# Antibody Fv variants against a winged helix-turn-helix regulator

The target, a winged helix-turn-helix transcriptional regulator from Actinomycetota: MPSKTNDTSVQPAESHHEDTIRARPDELYELHARICKAIADPKRLCILNELRDGPRSVGEIASALGFSQPNTSQHLAILRSRGILTSSRSGPTIYYALRTTKVIEAVDLLREFMAEVLGGGDNLDAGVLEARAGR

The starting Fv: VH: QVQLVQSGAEVKKPGSSVKVSCKASGYTFADYQISWVRQAPGQGLEYLGYIFPEVDFTNYNDKFKGRVTITADKSTSTAYMELSSLRSEDTAVYYCARRDIKASDRSLDVWGQGTMVTVSS VL: DVVMTQSPLSLPVTLGQPASISCRSSQSLLDYAGDTYLYWFQQRPGQSPRRLIYKVSNRASGVPDRFSGSGSGTDFTLKISRVEAEDVGVYYCMQSLKFPLTFGQGTKLEIK

In silico complex, binder last:
């Protein structure tokens, strides 16, 4: 639910021709931060990875990752609320998909960065990520 | 018992379109992705895209975007691949393959027999 | 796109001897869950490809145990411990981590 939180972008400042860009830098940073917060969770990163191959149901994602269905559903709701995922129905089942591949592409670039900076060896791919993810 | 049976060979002129069918049996069609892969004579394998029939979701290799359309008919358990604006370099065997997403292995586990499409003037 | 590079591209082998095929990816095929999305397919003359190995080292159903896969990160190997006449064909590695799925160039195995 879009609540009346601390978001100062209540007025659509884009109607102000002189202030369109300059009146909005904190709104862009806030939006960017909300997207980053949505992906800054080890389980949500795993869920995003499961979805790179197209739509999957809550049950399929939970089974593939060894997560509970309630916990998986909560993470999917967070990702959808931030516009990262879309959903669609087939009968009683809801399928989630990446809205675009851009988020997973960004995550892939972060993996490459971590390999370059934190590794220095070939064991960065799994071990460092698992240690950092709080396994 | 899982089978994918494709339509027969086609000879087409440049600039026309071809639509290849892939009929599935032995499993619940709507629950699995169907991928399309082609192989030019004497060449390797090239991925075109996929469909997930349950929700009619498609994704296409950018190389073919704008020319390829993948569809499915759940009532007949049949997937289709249509390639338009054909050129001589589109001459290839076109395969459908099921993607095993239920085992979380994301493999192409069952392949059709292939459909030769020849584009000649 | 992830580039998959196989070597050798042509592999003549004596019947009963081992064979080894290398596949290298342009980027790591490991996901956050610890799975590696590298696959091997065999295409016998005149036939469709068939899956041999999924996720690096798992043999598909019906694949003889003389076939084995290994590797990690970006470097992978398919081995045949004792080549038999029916092993003639072209072998492809494939990655399934990043769309579009991509294949190596193929390695043609022949009995010399």
């Amino acid at each position: 639910m879009p609540s009346k939180t601390n978001d100062t972008s209540v007025q659509p400042a884009e109607s102000h021709h002189e202030d369109t860009i300059r009146a909005r830098p904190d709104e862009l940073y806030e939006l960017h931060a909300r997207i980053c917060k949505a992906i800054a969770d080890p389980k949500r990163l795993c869920i995003l990875n499961e979805l790179r191959d197209g739509p999957r149901s809550v049950g399929e994602i939970a089974s593939a990752l060894g997560f509970s269905q309630p916990n998986t559903s909560q993470h999917l709701a967070i990702l959808r609320s931030r516009g990262i995922l879309t959903s669609s129905r087939s009968g009683p089942t809801i399928y989630y998909a990446l809205r675009t591949t851009k988020v997973i592409e960004a995550v892939d670039l972060l993996r490459e960065f971590m390999a370059e900076v934190l590794g220095g060896g070939d064991n960065l791919d799994a071990g460092v990520l698992e240690a950092r993810a709080g396994r | 018992q899982v089978q994918l049976v494709q339509s027969g060979a086609e000879v087409k002129k440049p600039g026309s379109s071809v639509k290849v069918s892939c009929k599935a049996s032995g499993y619940t069609f709507a629950d699995y992705q169907i991928s399309w892969v082609r192989q030019a004579p004497g060449q390797g394998l090239e991925y075109l895209g996929y469909i997930f029939p349950e929700v009619d979701f498609t994704n296409y290799n950018d190389k073919f975007k704008g020319r390829v359309t993948i569809t499915a008919d759940k009532s007949t358990s049949t997937a289709y691949m249509e390639l338009s604006s054909l050129r001589s370099e589109d001459t290839a065997v076109y395969y459908c393959a099921r993607r095993d997403i239920k085992a979380s292995d994301r493999s192409l586990d069952v392949w059709g027999q292939g459909t030769m499409v020849t584009v000649s003037s | 796109d992830v580039v998959m590079t196989q070597s050798p591209l042509s592999l003549p082998v004596t019947l009963g001897q081992p064979a080894s095929i290398s596949c290298r990816s342009s980027q790591s095929l490991l996901d956050y869950a610890g799975d590696t999305y590298l696959y091997w397919f065999q295409q016998r003359p005149g036939q469709s490809p068939r899956r041999l190995i999924y996720k690096v080292s798992n043999r598909a159903s019906g694949v003889p145990d003389r076939f084995s896969g290994s590797g990690s990160g970006t470097d992978f190997t398919l081995k045949i411990s004792r080549v038999e006449a029916e092993d003639v064909g072209v072998y492809y590695c494939m990655q399934s981590l990043k769309f579009p799925l991509t294949f190596g160039q193929g390695t043609k195995l022949e009995i010399k």

Every structure and binding outcome below was computed, and none was measured. Binder residues are marked HC (heavy chain) or LC (light chain), and unmarked residues belong to the target. Numbering is sequential along each chain.

The site centred on the target loop from Asp53 to Arg56. HC Arg99 and HC Arg106 formed salt bridges with Asp53, while HC Gln33 and HC Tyr50 hydrogen-bonded to its backbone. On one side, CDR-H2 covered Pro55 and the strand residues Ser90, Tyr95 and Ala97. On the other, the LC met a helical surface that included Asn49, Arg52, Val107 and Arg111. Each round made replacements in the incumbent, the best design so far, and was judged against it.

## Round 1: HC F57V/R106W

HC F57V/R106W was flagged for a large predicted affinity loss. HC Phe57 had rested against Pro55 and Ala97, and HC Arg106 had paired with Glu50 and Asp53. The variant could not be placed reliably. Reduced nonpolar coverage and lost charge pairing were both plausible causes, and the starting design remained the incumbent.

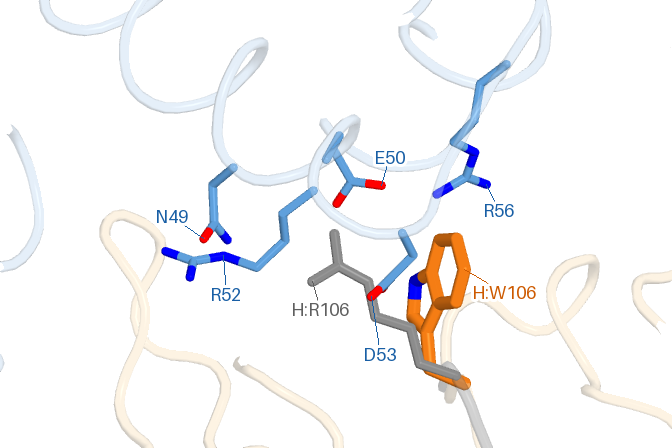
HC R106W overlaid on the earlier pose near Glu50 and Asp53, with the old side chain gray, the new one orange and target residues blue. Only one of the repeated predictions is pictured each time, with dashes for its possible hydrogen bonds; the text follows the consensus of the predictions, so the two can differ.

## Round 2: HC Y50W/F52N

The prediction for HC Y50W/F52N was impaired binding. In CDR-H2, HC Tyr50 had hydrogen-bonded to the backbone of Asp53 and Gly54, while HC Phe52 lay against Pro55 and Tyr95. No dependable pose emerged. Tryptophan lacks the tyrosine hydroxyl and asparagine offers little nonpolar surface, so either could have been responsible. Neither was kept.

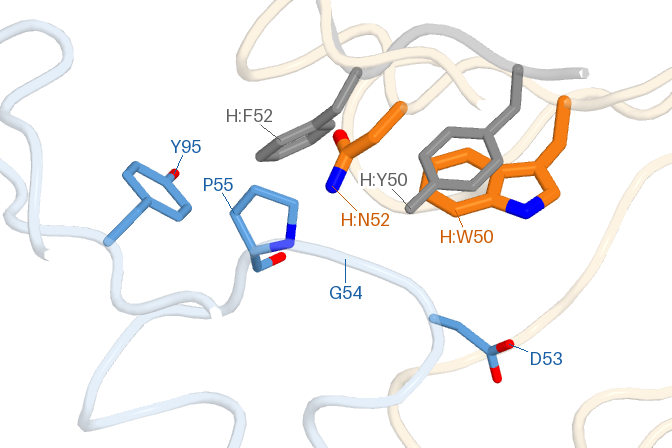
HC Y50W/F52N beside Asp53, Gly54, Pro55 and Tyr95.

## Round 3: HC I101Y and LC D31T

Next came HC I101Y with LC D31T, which was predicted to help binding. In CDR-H3, HC Ile101 had only grazed Arg56, whereas tyrosine packed against it and hydrogen-bonded to it through the binder backbone. In CDR-L1, LC Thr31 gave up the aspartate's hydrogen bond to Asn49 but also removed a negative charge near Glu50. Better packing, less repulsion or both may have contributed. The pair was carried forward.

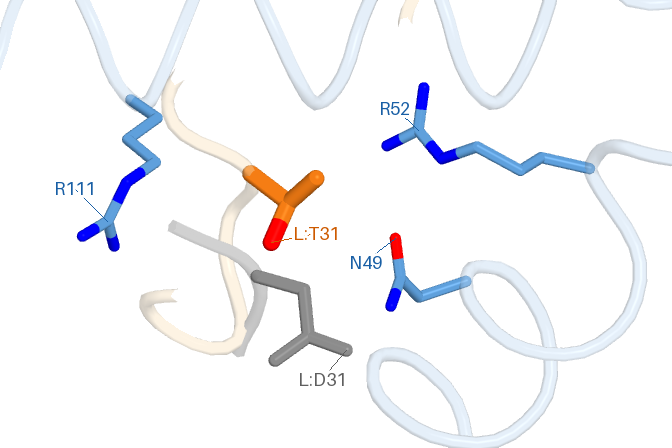
LC D31T beside Asn49, Arg52 and Arg111.

## Round 4: HC K102E

Variant HC K102E was annotated as strongly lowering predicted affinity and was dropped. HC Lys102, in CDR-H3, had formed a salt bridge with the helical residue Glu60. The variant's placement was uncertain, but reversing the charge probably turned that attraction into repulsion.

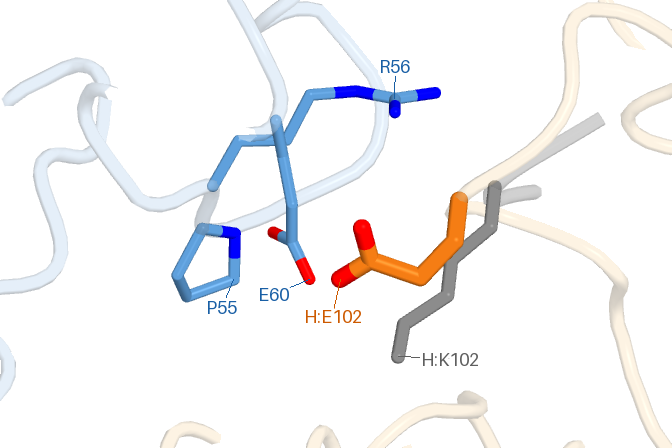
HC K102E overlaid on the earlier pose near Pro55, Arg56 and Glu60.

## Round 5: HC Y101E/R106K

The flag on HC Y101E/R106K was a predicted affinity loss. HC Glu101 gained a salt bridge with Arg56, but HC Lys106 lost the arginine's bridges to Glu50 and Asp53 while staying near the positive Arg56. HC Lys102 also lost its bridge to Glu60. The new ion pair apparently did not repay those losses, and the incumbent stood.

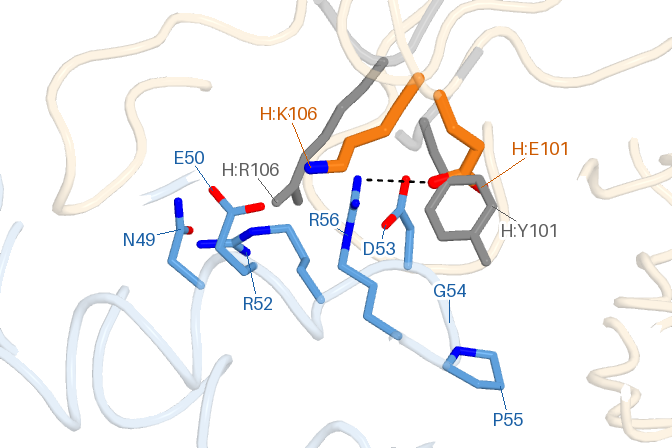
HC Y101E/R106K among Glu50, Asp53 and Arg56.

## Round 6: LC Y37R

Model output for LC Y37R showed greatly improved binding. LC Tyr37, in CDR-L1, had made no consistent target contact, whereas arginine formed a salt bridge with Asp53. That attraction appeared to outweigh the nearby positive charge of Arg52. Elsewhere, LC Thr31 settled against Arg52 and HC Val55 left Pro55. This variant became the incumbent.

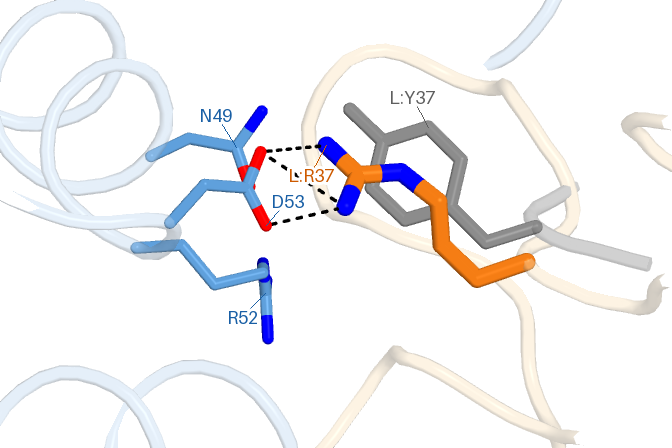
LC Y37R beside Asn49, Arg52 and Asp53.

## Round 7: LC T31D/Y32L/K98Q

This round concerned LC T31D/Y32L/K98Q, which helped modelled binding. The restored LC Asp31 lay against Asn49, where threonine had touched Arg52. LC Leu32 kept the tyrosine's contacts with Val107 and Arg111 and exchanged Met114 for Asn49. In CDR-L3, LC Gln98 stayed against Glu105 and added a hydrogen bond to Asp108.

The LC Ser28 backbone also bonded to Glu112, HC Tyr101 reached Pro55, and HC Lys102 met Arg56. The fit along the helices seemed better, though no single replacement could be credited. All three were carried forward.

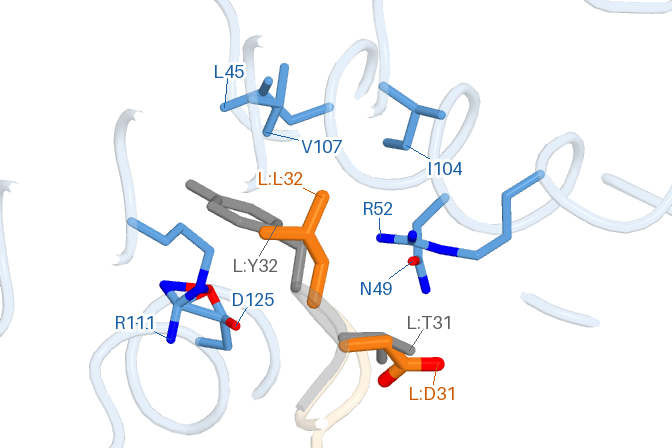
LC T31D/Y32L near Asn49, Arg52, Val107 and Arg111.

## Round 8: HC Y101H

Variant HC Y101H was annotated as roughly preserving predicted affinity. Like tyrosine, histidine lay against Asp53 and Gly54 and hydrogen-bonded to the Pro55 backbone. It lost the packing against Pro55, which HC Val55 now touched. A smaller polar ring seemed adequate but offered no advantage, so tyrosine stayed.

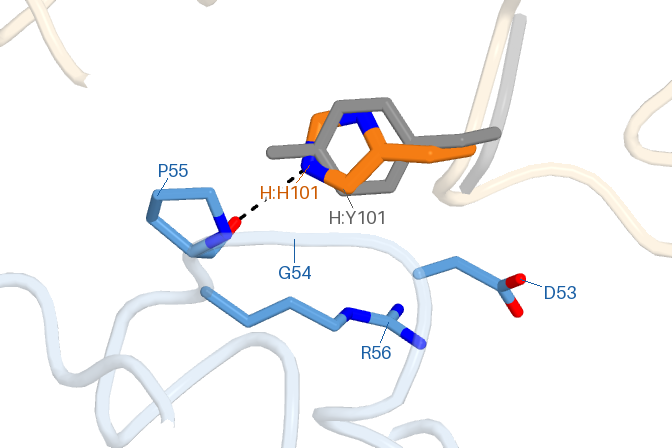
HC Y101H along the loop from Asp53 to Arg56.

## Round 9: HC R106N

HC R106N was flagged as making little difference to predicted affinity. Salt bridges with Glu50 and Asp53 gave way to a hydrogen bond with Asp53, and the HC Tyr101 backbone gained a bond to Arg56. These bonds, along with the removal of a positive charge near Arg56, may have offset the lost ion pairs. The incumbent was retained.

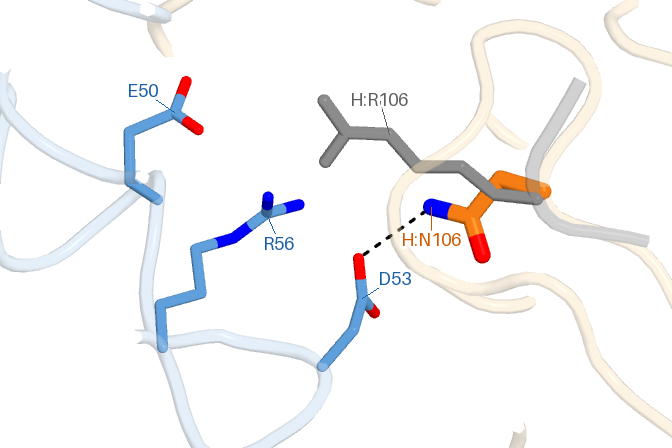
HC R106N beside Glu50, Asp53 and Arg56.

## Round 10: HC Y101I and LC A33G

For HC Y101I with LC A33G, the model returned essentially unaltered binding. HC Ile101 lost the tyrosine's contacts with Pro55 but covered Asp53, Gly54 and Arg56, while HC Lys102 came off Arg56. LC position 33 only brushed Asn49 with either residue. An aromatic ring at HC 101 thus appeared dispensable in this background. Neither replacement was adopted.

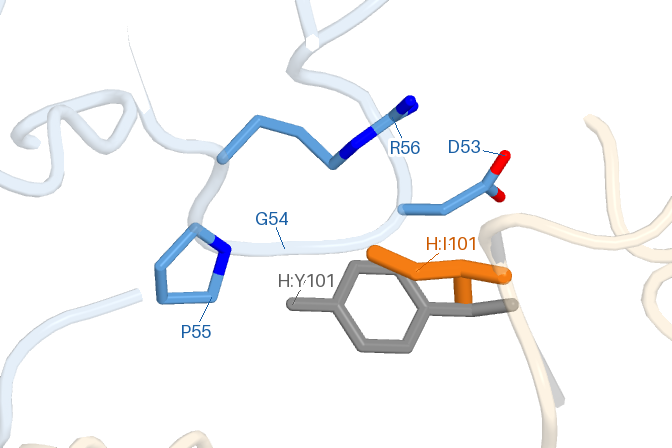
HC Y101I beside Asp53, Gly54, Pro55 and Arg56.

## Round 11: HC F57M and LC A33T

Then came HC F57M with LC A33T, which was predicted to hurt binding. Methionine kept the phenylalanine's contacts with Pro55 and Ala97 and extended to Ser87 and Ser88. LC Thr33, like alanine, hardly met Asn49. The contacts did not explain the loss, and the pair was set aside.

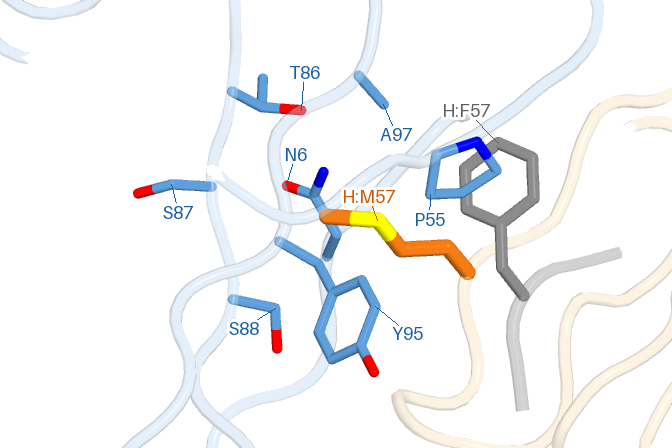
HC F57M near Pro55, Ser87, Ser88 and Ala97.

## Round 12: LC L30S/R37I

Variant LC L30S/R37I was annotated as sharply lowering computed affinity. LC position 30 was peripheral throughout, skimming Asp125 as leucine and Arg111 as serine. LC Ile37 lost both the arginine's salt bridge to Asp53 and its packing against Arg52. Given round 6, that was the likelier cause. New hydrogen bonds from HC Tyr101 to Arg56 and from LC Asp31 to Asn49 did not compensate, and the incumbent held.

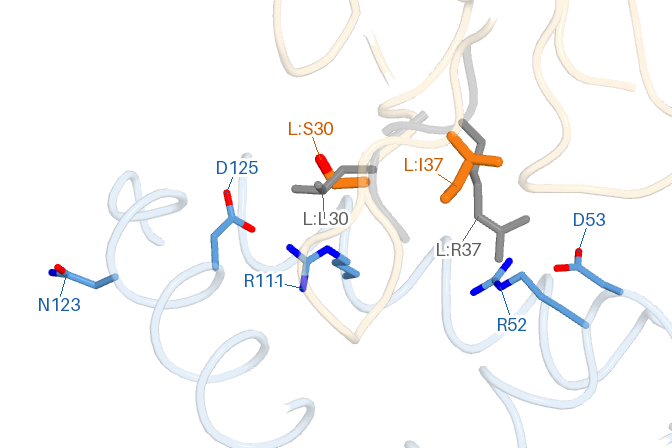
LC L30S/R37I with Arg52, Asp53, Arg111 and Asp125.

## Round 13: HC E54Y/F57L and LC D31H

HC E54Y/F57L with LC D31H drew a flag for a large predicted affinity loss. HC Glu54 had hydrogen-bonded to Ser90 and leaned on Tyr95, HC Phe57 had covered Pro55 and Ala97, and LC Asp31 had touched Asn49. Disturbing both flanks of the site may have been too much, but without a trustworthy pose the cause stayed open. None was kept.

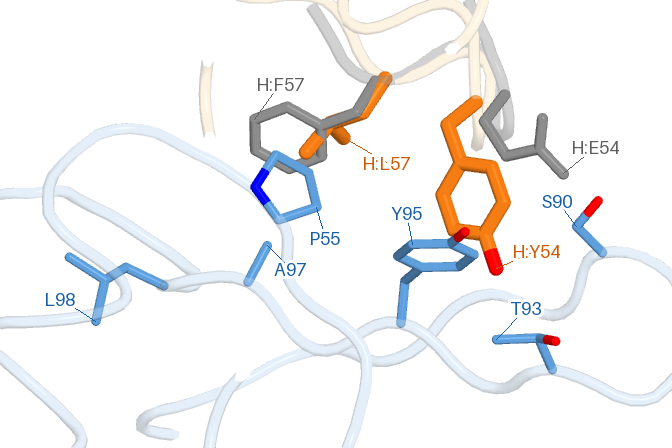
HC E54Y/F57L overlaid on the earlier pose near Pro55, Ser90, Tyr95 and Ala97.

## Round 14: HC R106Q and LC L32R

Model output for HC R106Q with LC L32R indicated severely impaired binding. HC Arg106 had bridged to Glu50 and Asp53, and LC Leu32 had sat among Asn49, Val107 and Arg111. The new contacts could not be assigned. Since HC 106 had tolerated asparagine, suspicion fell more on placing a positive charge beside Arg111, although glutamine need not behave like asparagine. The variant was dropped.

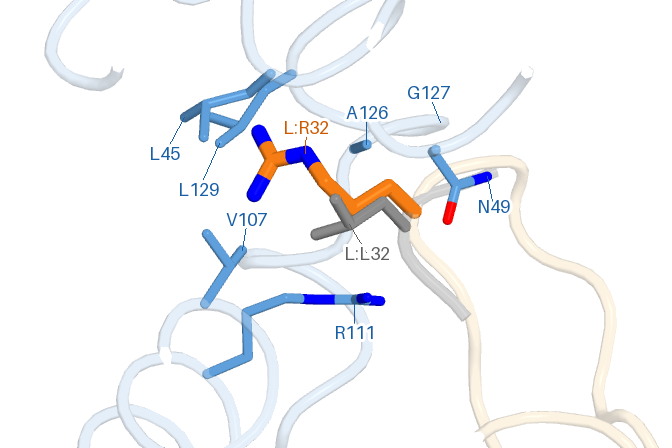
LC L32R near Leu45, Asn49, Val107 and Arg111.

## Round 15: HC Y101F/K102W and LC L32E

This round took up HC Y101F/K102W with LC L32E, which was expected to hurt binding badly. The replacements removed the hydroxyl of HC Tyr101 near Pro55 and the charge that paired HC Lys102 with Glu60. They also put a carboxylate where LC Leu32 had met Val107. Any of these could have mattered, and the binding geometry was unresolved. The incumbent stayed.

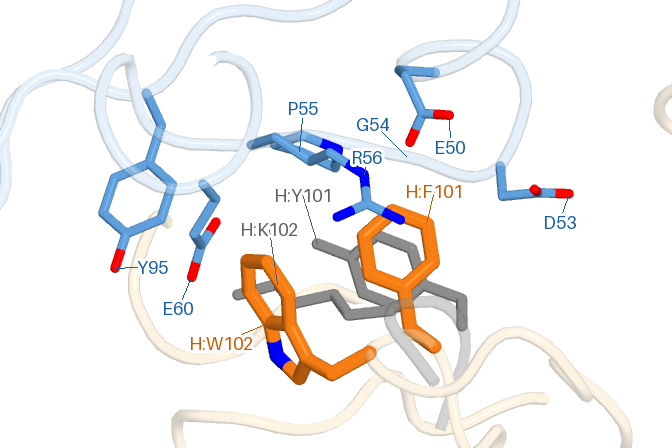
HC Y101F/K102W overlaid on the earlier pose near Pro55, Arg56 and Glu60.

## Round 16: HC R106F

Variant HC R106F was annotated as affinity-lowering in the prediction and was not kept. Phenylalanine rested against Asp53 without replacing the salt bridges to it and Glu50. HC Tyr101 lost packing against Gly54 and Pro55, and HC Lys102 left Arg56, though HC Val55 regained Pro55. The contrast with asparagine suggested that this acidic spot needed a hydrogen-bonding partner.

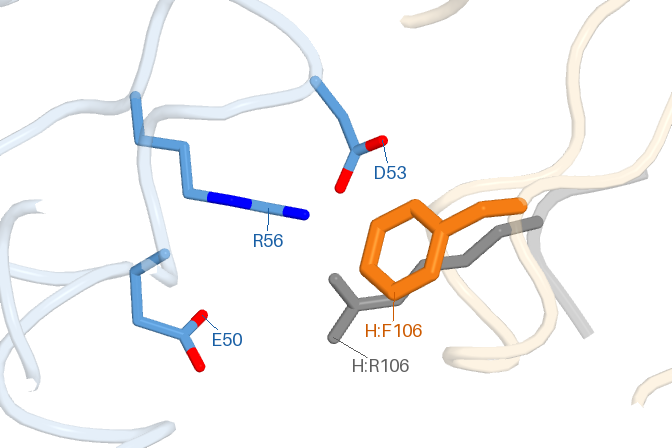
HC R106F beside Glu50, Asp53 and Arg56.

## Round 17: HC E54I and LC L32Y

The flag on HC E54I with LC L32Y was a predicted affinity loss. HC Ile54 still touched Tyr95 but lost the glutamate's hydrogen bond and packing with Ser90. LC Tyr32 met the same residues as leucine, while HC Lys102 stopped packing against Arg56 and Glu60. Losing Ser90 was a plausible cause, though a cost from the bulkier tyrosine could not be excluded. Neither replacement was adopted.

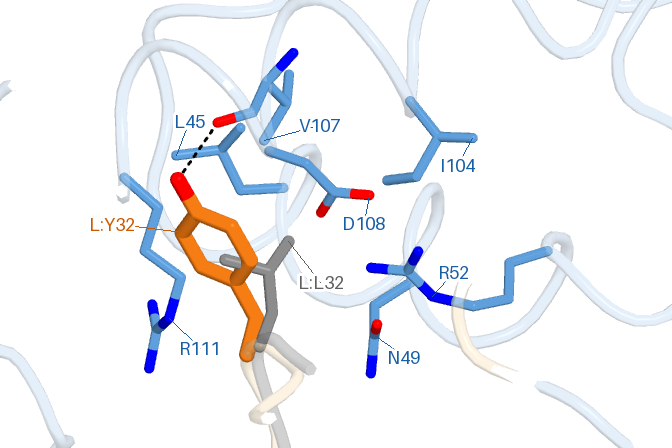
LC L32Y near Asn49, Val107 and Arg111.

## The resulting design

The best design overall was the incumbent from round 7: VH: QVQLVQSGAEVKKPGSSVKVSCKASGYTFADYQISWVRQAPGQGLEYLGYIFPEVDFTNYNDKFKGRVTITADKSTSTAYMELSSLRSEDTAVYYCARRDYKASDRSLDVWGQGTMVTVSS VL: DVVMTQSPLSLPVTLGQPASISCRSSQSLLDLAGDTRLYWFQQRPGQSPRRLIYKVSNRASGVPDRFSGSGSGTDFTLKISRVEAEDVGVYYCMQSLQFPLTFGQGTKLEIK

It differed from the start by HC I101Y and LC Y32L/Y37R/K98Q, with LC 31 back at aspartate. Its predicted binding was far better than that of the start, and its interface was modelled with confidence.

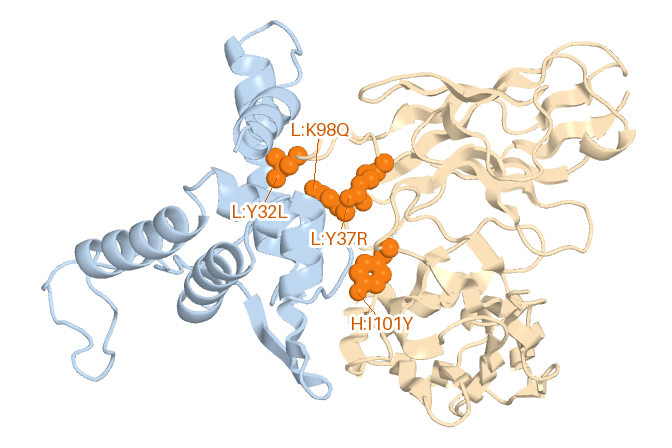
The whole final complex, with the target pale blue, the binder pale orange and side chains that differ from the start as orange spheres.

## What this target wants from a binder

The predictions favored positive charges and hydrogen-bond donors around Asp53, supplied by HC Gln33, HC Arg99, HC Arg106 and LC Arg37. The clearest single-replacement evidence supported arginine at LC 37 and, opposite Glu60, lysine over glutamate at HC 102. HC 106 accepted arginine or asparagine, while HC 101 accommodated tyrosine, histidine or isoleucine along the loop.

Over Pro55 and the strands, the favored design kept aromatic HC Phe52 and HC Phe57, with HC Glu54 bonded to Ser90. On the helices, it placed nonpolar LC Leu32 against Val107 and Arg111, LC Leu97 against Arg52, and the amide of LC Gln98 at Asp108. These preferences were less certain, since they rested on modelled contacts or combined replacements.

The predictions argued against an acid at HC 102 and an aromatic ring at HC 106. More tentatively, they disfavored isoleucine at LC 37, either charge at LC 32, and replacing the CDR-H2 phenylalanines.